Biochemist: The target is ribosomal RNA large subunit methyltransferase H from a Gammaproteobacteria bacterium: MRFNILTIENKRPKWATDLFDLYVKRFDKSIQISWTGFDPNKIKRSSKNRSNIHLQGAKLLNSLPHDTIIISLDKEGALWTTQNLKKKFDNWINSSHKDVTFLIGGPEGLSKECLNKSNEIWSLSSLTFAHSFVPVIIIEQLYRVWSMGRNHPYHR

The starting binder is a nanobody: QVQLVESGGGLVQAGGSLRLSCAASRRSFNINGMAWFRQAPGKEREFVAKINWNLGITTYGDSVKGRFTISRDKGKNTVYLQMDSLKPEDTAVYYCAAAGQWRDYDSAEYFQYWGQGTQVTVSS

Numbering each chain sequentially, how does it sit?

Structural biologist: Its CDR3 lies along a target strand, with binder Trp102 and Asp104 pairing backbone to backbone with the stretch from Trp35 to Gly37. CDR1 and CDR2 meet the same strand around Ser34, Thr36 and Phe38. All structures and binding effects here are computed, not measured.

Biochemist: Does L55V+I57V make it a less effective binder?

Structural biologist: Yes, far less, by prediction. These CDR2 side chains rest against target Thr36, Pro65 and Phe38. Shorter valines may not reach, though the variant has no reliable pose to confirm that.

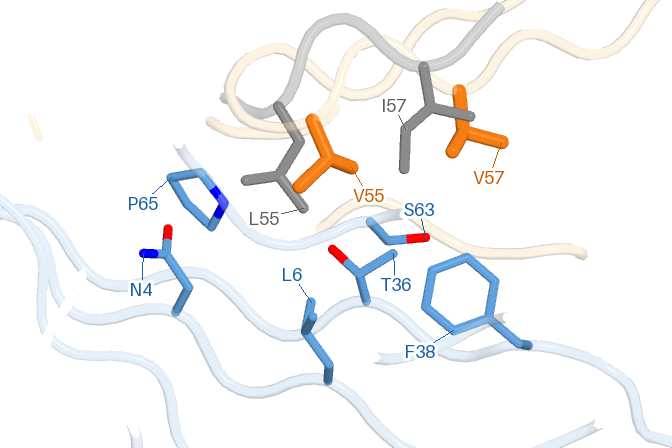
L55V+I57V is shown near target Thr36, Phe38 and Pro65, with old side chains gray, new ones orange and target residues blue. Dashes in these pictures mark polar contacts in a single prediction; the text follows the consensus of the predictions, so the two can differ.

Biochemist: With only N32H+W102Y changed, would binding stay the same?

Structural biologist: No, predicted binding drops sharply. Binder Asn32 hydrogen-bonds to target Trp35 and Thr36, while binder Trp102 covers Thr36 and Phe38. The variant cannot be placed confidently, and either edit could be responsible.

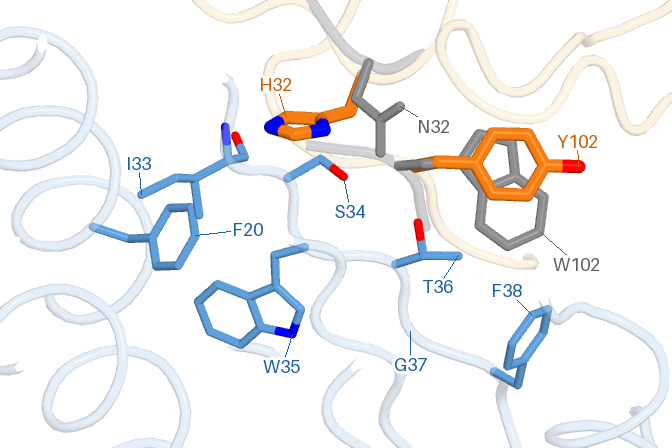
N32H+W102Y is overlaid on the earlier pose beside target Trp35, Thr36 and Phe38.

Biochemist: Is N54L+D104Y likely to gain or lose affinity?

Structural biologist: It is predicted to lose heavily, with no settled pose. Leucine cannot reproduce binder Asn54's hydrogen bonds to target Gln32 and Ser34, and tyrosine may not fit where binder Asp104 bonds to target Asp39's backbone.

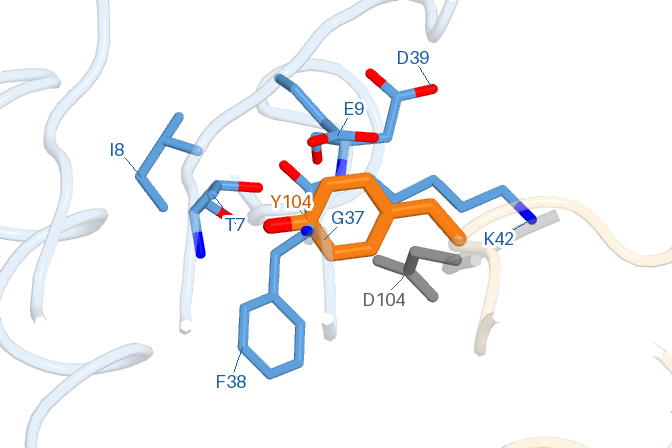
D104Y is overlaid on the earlier pose near target Gly37, Asp39 and Lys42.

Biochemist: Is binding preserved, improved or reduced after N54D+Y105S?

Structural biologist: Reduced, in the model. Binder Asp54 keeps the bond to target Ser34 but loses Gln32, and Ser105 gives up the tyrosine's bond to target Asn10. New bonds from binder Arg103 apparently don't compensate.

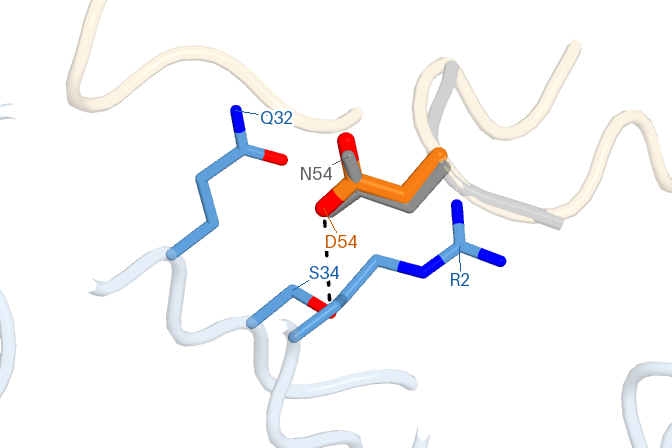
N54D is shown with target Arg2, Gln32 and Ser34.

Biochemist: Does W102Y+R103Y weaken binding?

Structural biologist: No, predicted binding strengthens, and this becomes the working design. Binder Tyr102 keeps the strand pairing and the packing against target Thr36. Tyr103 only grazes the target, but removes a positive charge beside target Arg12. That relief may help, though the edits aren't separated.

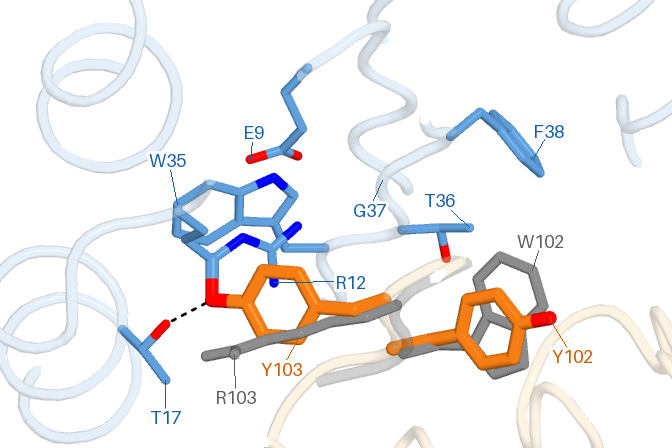
W102Y+R103Y is shown with target Arg12, Thr36 and Phe38.

Biochemist: Would adding just F29L+L55Y leave binding unchanged?

Structural biologist: No, it is expected to fall steeply, and the pose becomes uncertain. Tyrosine may be too bulky where binder Leu55 meets target Pro65. Binder Phe29 has no steady target contact, but might support CDR1.

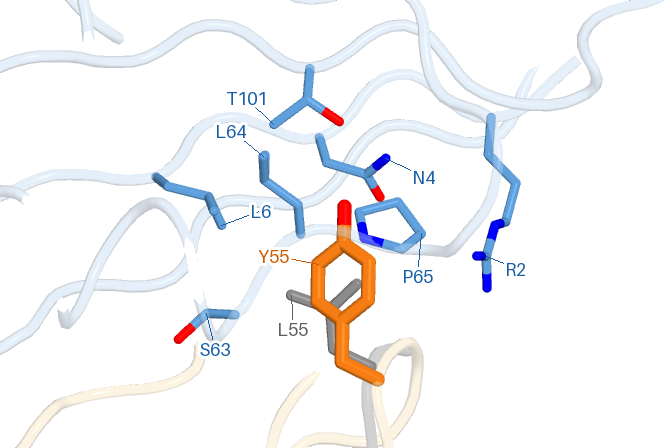
L55Y is overlaid on the earlier pose near target Asn4 and Pro65.

Biochemist: Should Q101D+Y110Q gain or lose affinity?

Structural biologist: A large loss is predicted, without a dependable pose. Binder Gln101 lies against target Phe20 and Trp35 and hydrogen-bonds to Asp21, which would probably repel an aspartate. Binder Tyr110 only brushes target Lys11 beforehand.

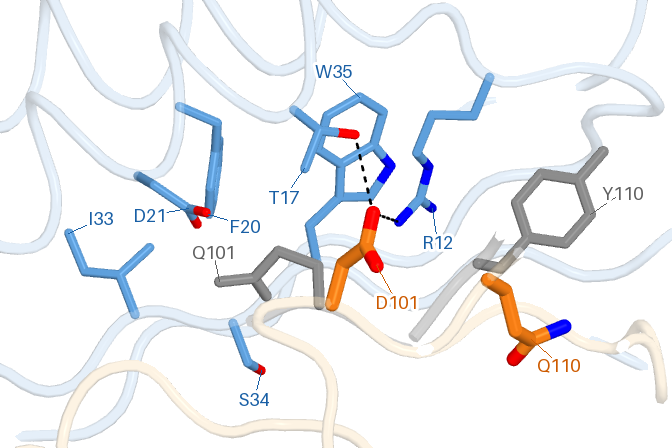
Q101D+Y110Q is shown with target Phe20, Asp21 and Trp35.

Biochemist: How does binding fare after N52Y+Y105K?

Structural biologist: Modelled binding is reduced. Binder Tyr52 still bonds to target Thr36, and Lys105 gains a salt bridge to target Asp39. However, binder Asp104 now sits near that same acid, possibly offsetting the gain.

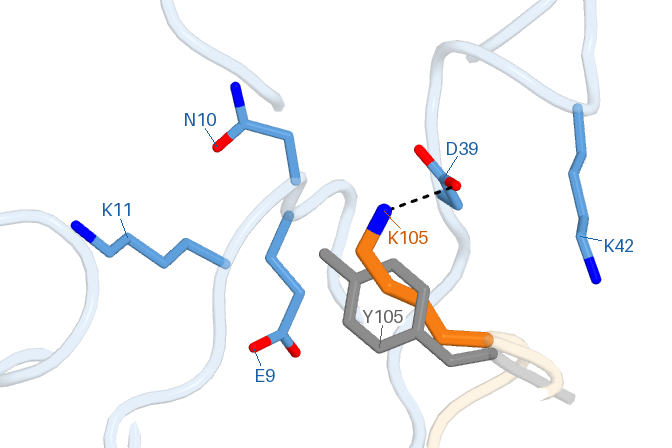
Y105K is shown with target Asp39 and Lys42.

Biochemist: Does F29M+Y102G make the binder less effective?

Structural biologist: Yes, much less, by prediction, and no clear pose emerges. Binder position 29 offers no steady contact to lose, but glycine at 102 removes the ring from target Thr36 and may loosen the paired backbone.

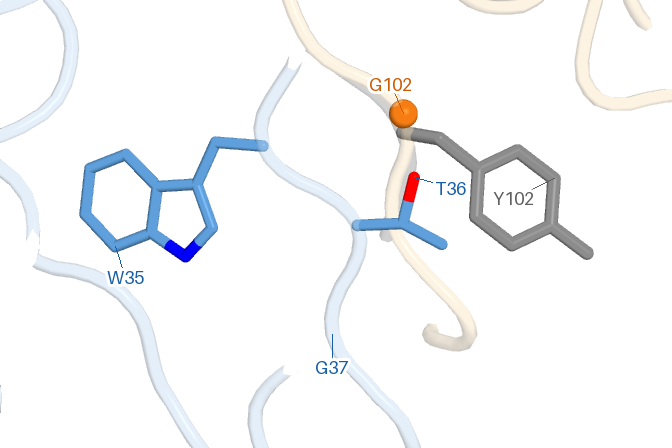
Y102G is shown with target Trp35, Thr36 and Gly37.

Biochemist: If N32I+Q101I were the only difference, would binding hold?

Structural biologist: No, computed binding falls greatly, leaving the placement uncertain. Both original amides hydrogen-bond to target Trp35's backbone, and they also bond to Thr36 and Asp21 respectively. Isoleucine side chains cannot do that.

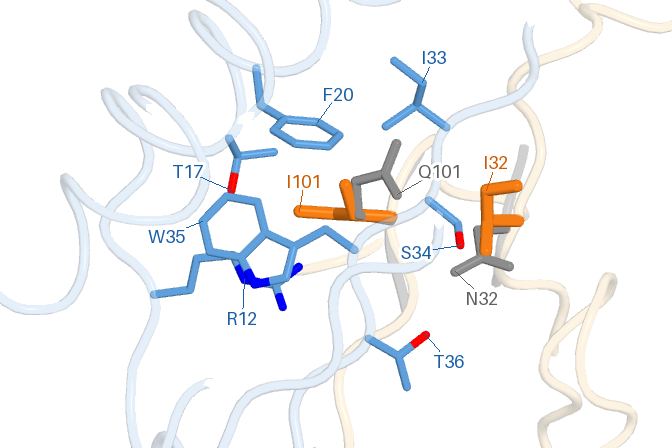
N32I+Q101I is shown with target Phe20, Trp35 and Thr36.

Biochemist: Is Y103R+Y105S likely to gain or lose affinity?

Structural biologist: Neither; predicted affinity roughly holds, and the working design stays. Binder Arg103 forms salt bridges with target Glu9 and Asp39, while Ser105 hardly touches the target. The cost of shedding water around those charges may cancel their attraction.

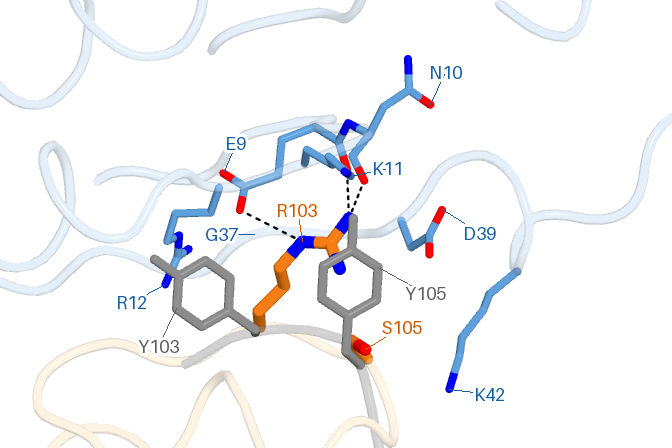
Y103R+Y105S is shown with target Glu9, Arg12 and Asp39.

Biochemist: Does Y103S+Y105S preserve, improve or reduce binding?

Structural biologist: It improves predicted binding and becomes the working design. Replacing loosely engaged tyrosines, Ser103 settles against target Gly37, while Ser105 meets target Asp39 and bonds to Asn10's backbone. Binder Asp106 switches its salt bridge from target Lys42 to Arg12. Only position 103 differs from the previous variant, so serine outdoes arginine here, perhaps by letting the loop sit closer.

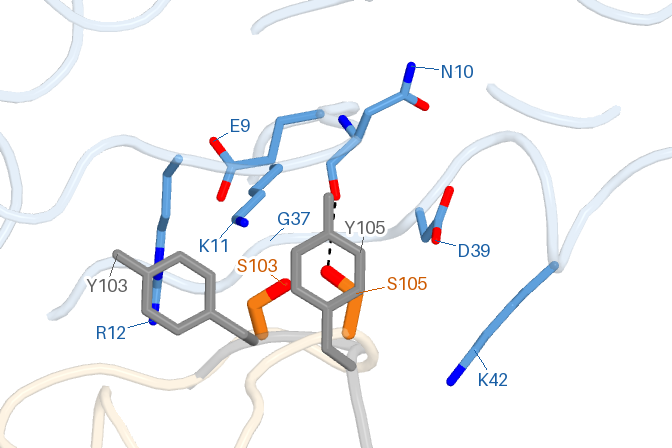
Y103S+Y105S is shown with target Asn10, Gly37 and Asp39.

Biochemist: Does N54F+G100R impair binding?

Structural biologist: Yes, severely, in the model. Binder Arg100 gains a salt bridge to target Asp18 but approaches the positive Lys14. Binder Phe54 loses the bonds to target Arg2 and Ser34, and both new CDR3 serines lose packing.

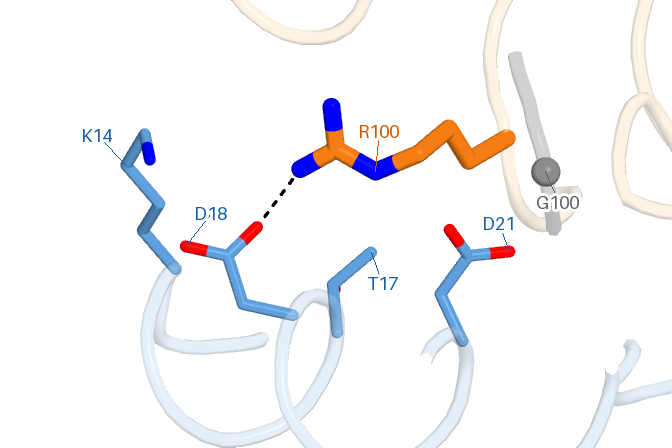
G100R is shown with target Lys14, Asp18 and Asp21.

Biochemist: Would binding stay level with S103D+Y110L?

Structural biologist: No, it is predicted to decrease. Binder Asp103 puts negative charge beside target Glu9, and Leu110 loses the tyrosine's bond to target Arg12's backbone and its contact with Lys14. Binder Asp106's salt bridge also goes.

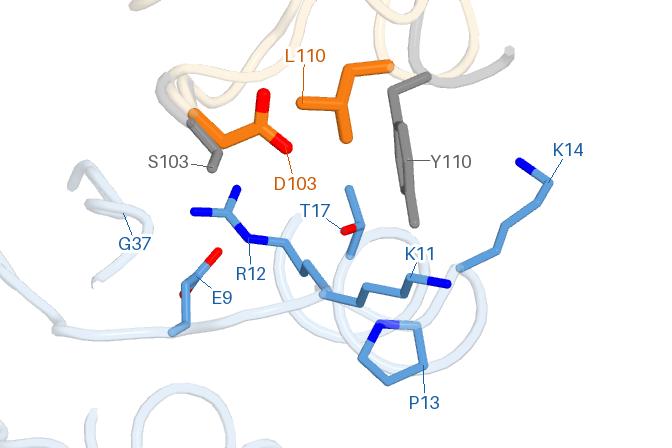
S103D+Y110L is shown with target Glu9, Arg12 and Lys14.

Biochemist: Would F29Y+N52Q gain or lose affinity?

Structural biologist: A gain is predicted, making this the working design, though the contacts don't readily explain it. Binder Tyr29 makes no steady target contact, and Gln52 loses the bond to target Thr36. Elsewhere, binder Ser103 gains packing against target Arg12, while binder Asn54 loses its hydrogen bonds.

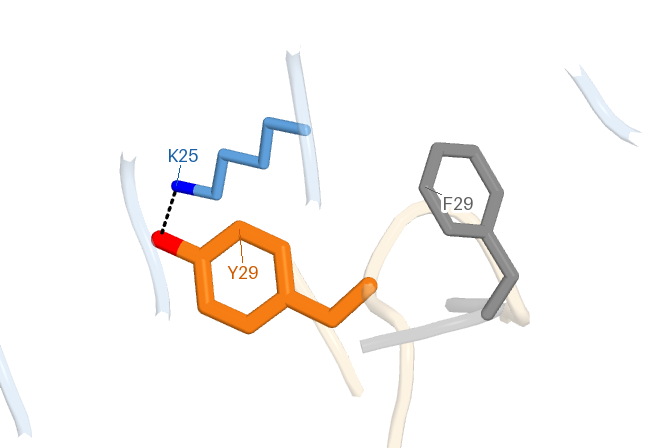
F29Y is shown near target Lys25, with the old binder overlaid on the new pose.

Biochemist: Is binding preserved, improved or reduced following I31L+Y102W?

Structural biologist: Reduced, by prediction. Binder position 31 still makes no steady contact. Tryptophan adds packing against target Phe38, but binder Ser103 and Asp106 release target Arg12, which may matter more.

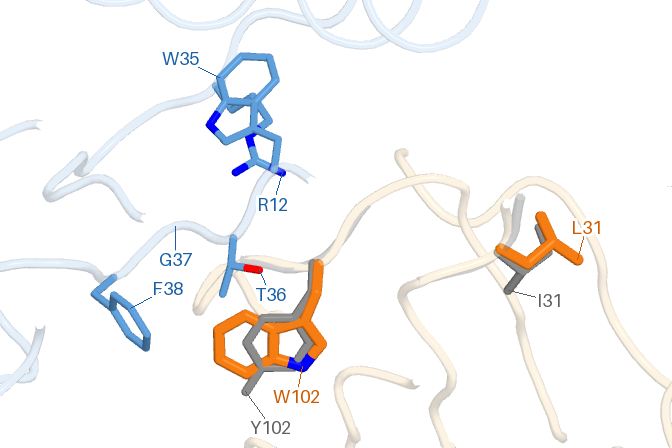
I31L+Y102W is shown with target Arg12, Thr36 and Phe38.

Biochemist: Does Q52A+Y102Q render the binder less effective?

Structural biologist: Yes, predicted binding is far weaker. Binder position 52 is marginal before and after. Binder Gln102 keeps the backbone bonds but no longer rests on target Thr36, suggesting that strand pairing alone is insufficient. Binder Ser103 loses its packing too.

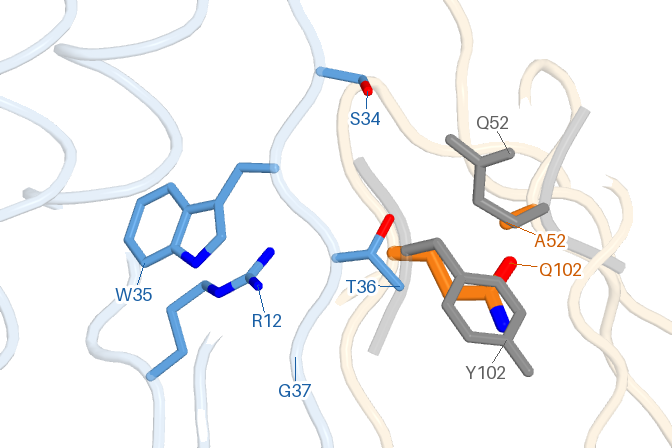
Q52A+Y102Q is shown with target Trp35, Thr36 and Gly37.

Biochemist: With only Y29F+Y102W changed, would binding remain the same?

Structural biologist: No, a large decrease is expected. Phenylalanine reaches target Lys29 and tryptophan reaches target Phe38, but binder Ser103 loses its packing and Ser105 its bond to target Asn10. The larger ring may unsettle CDR3, although its effect isn't isolated.

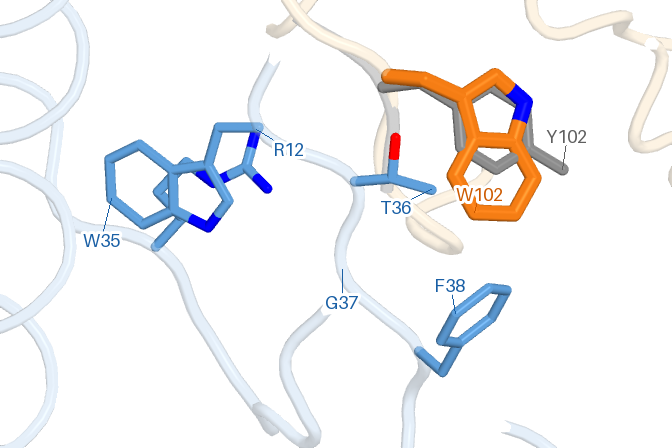
Y102W is shown with target Thr36, Gly37 and Phe38.

Biochemist: Which design is best overall?

Structural biologist: The one carrying F29Y+N52Q+W102Y+R103S+Y105S, predicted to bind far better than the start, with a confidently modelled interface: QVQLVESGGGLVQAGGSLRLSCAASRRSYNINGMAWFRQAPGKEREFVAKIQWNLGITTYGDSVKGRFTISRDKGKNTVYLQMDSLKPEDTAVYYCAAAGQYSDSDSAEYFQYWGQGTQVTVSS

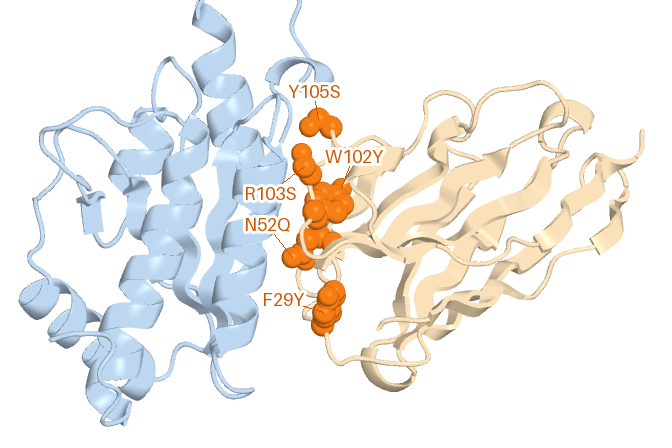
The final complex shows the target in pale blue and the binder in pale orange, with changed side chains as orange spheres.

Biochemist: What does this target want from a binder?

Structural biologist: The predictions favor a CDR3 backbone paired with target Trp35 and Gly37. Along it, binder Gln101 offers an amide to target Asp21 and Trp35, Tyr102 lays a ring on target Thr36, and Asp104 bonds to target Asp39's backbone. Small serines suit binder positions 103 and 105, while Asp106 and Tyr110 engage target Arg12. Outside CDR3, the favored binder keeps polar Asn32, with hydrophobic Leu55 and Ile57 against target Pro65 and Phe38. Its Tyr29 and Gln52 are supported only as a pair.

Because the edits come in pairs, the warnings are inferences. The predictions disfavor acids facing target Glu9 or Asp21, replacing binder Asn54, shortening the CDR2 hydrophobes, and removing or enlarging the ring at binder position 102. An added salt bridge is no guarantee of better predicted binding, especially with a like charge nearby.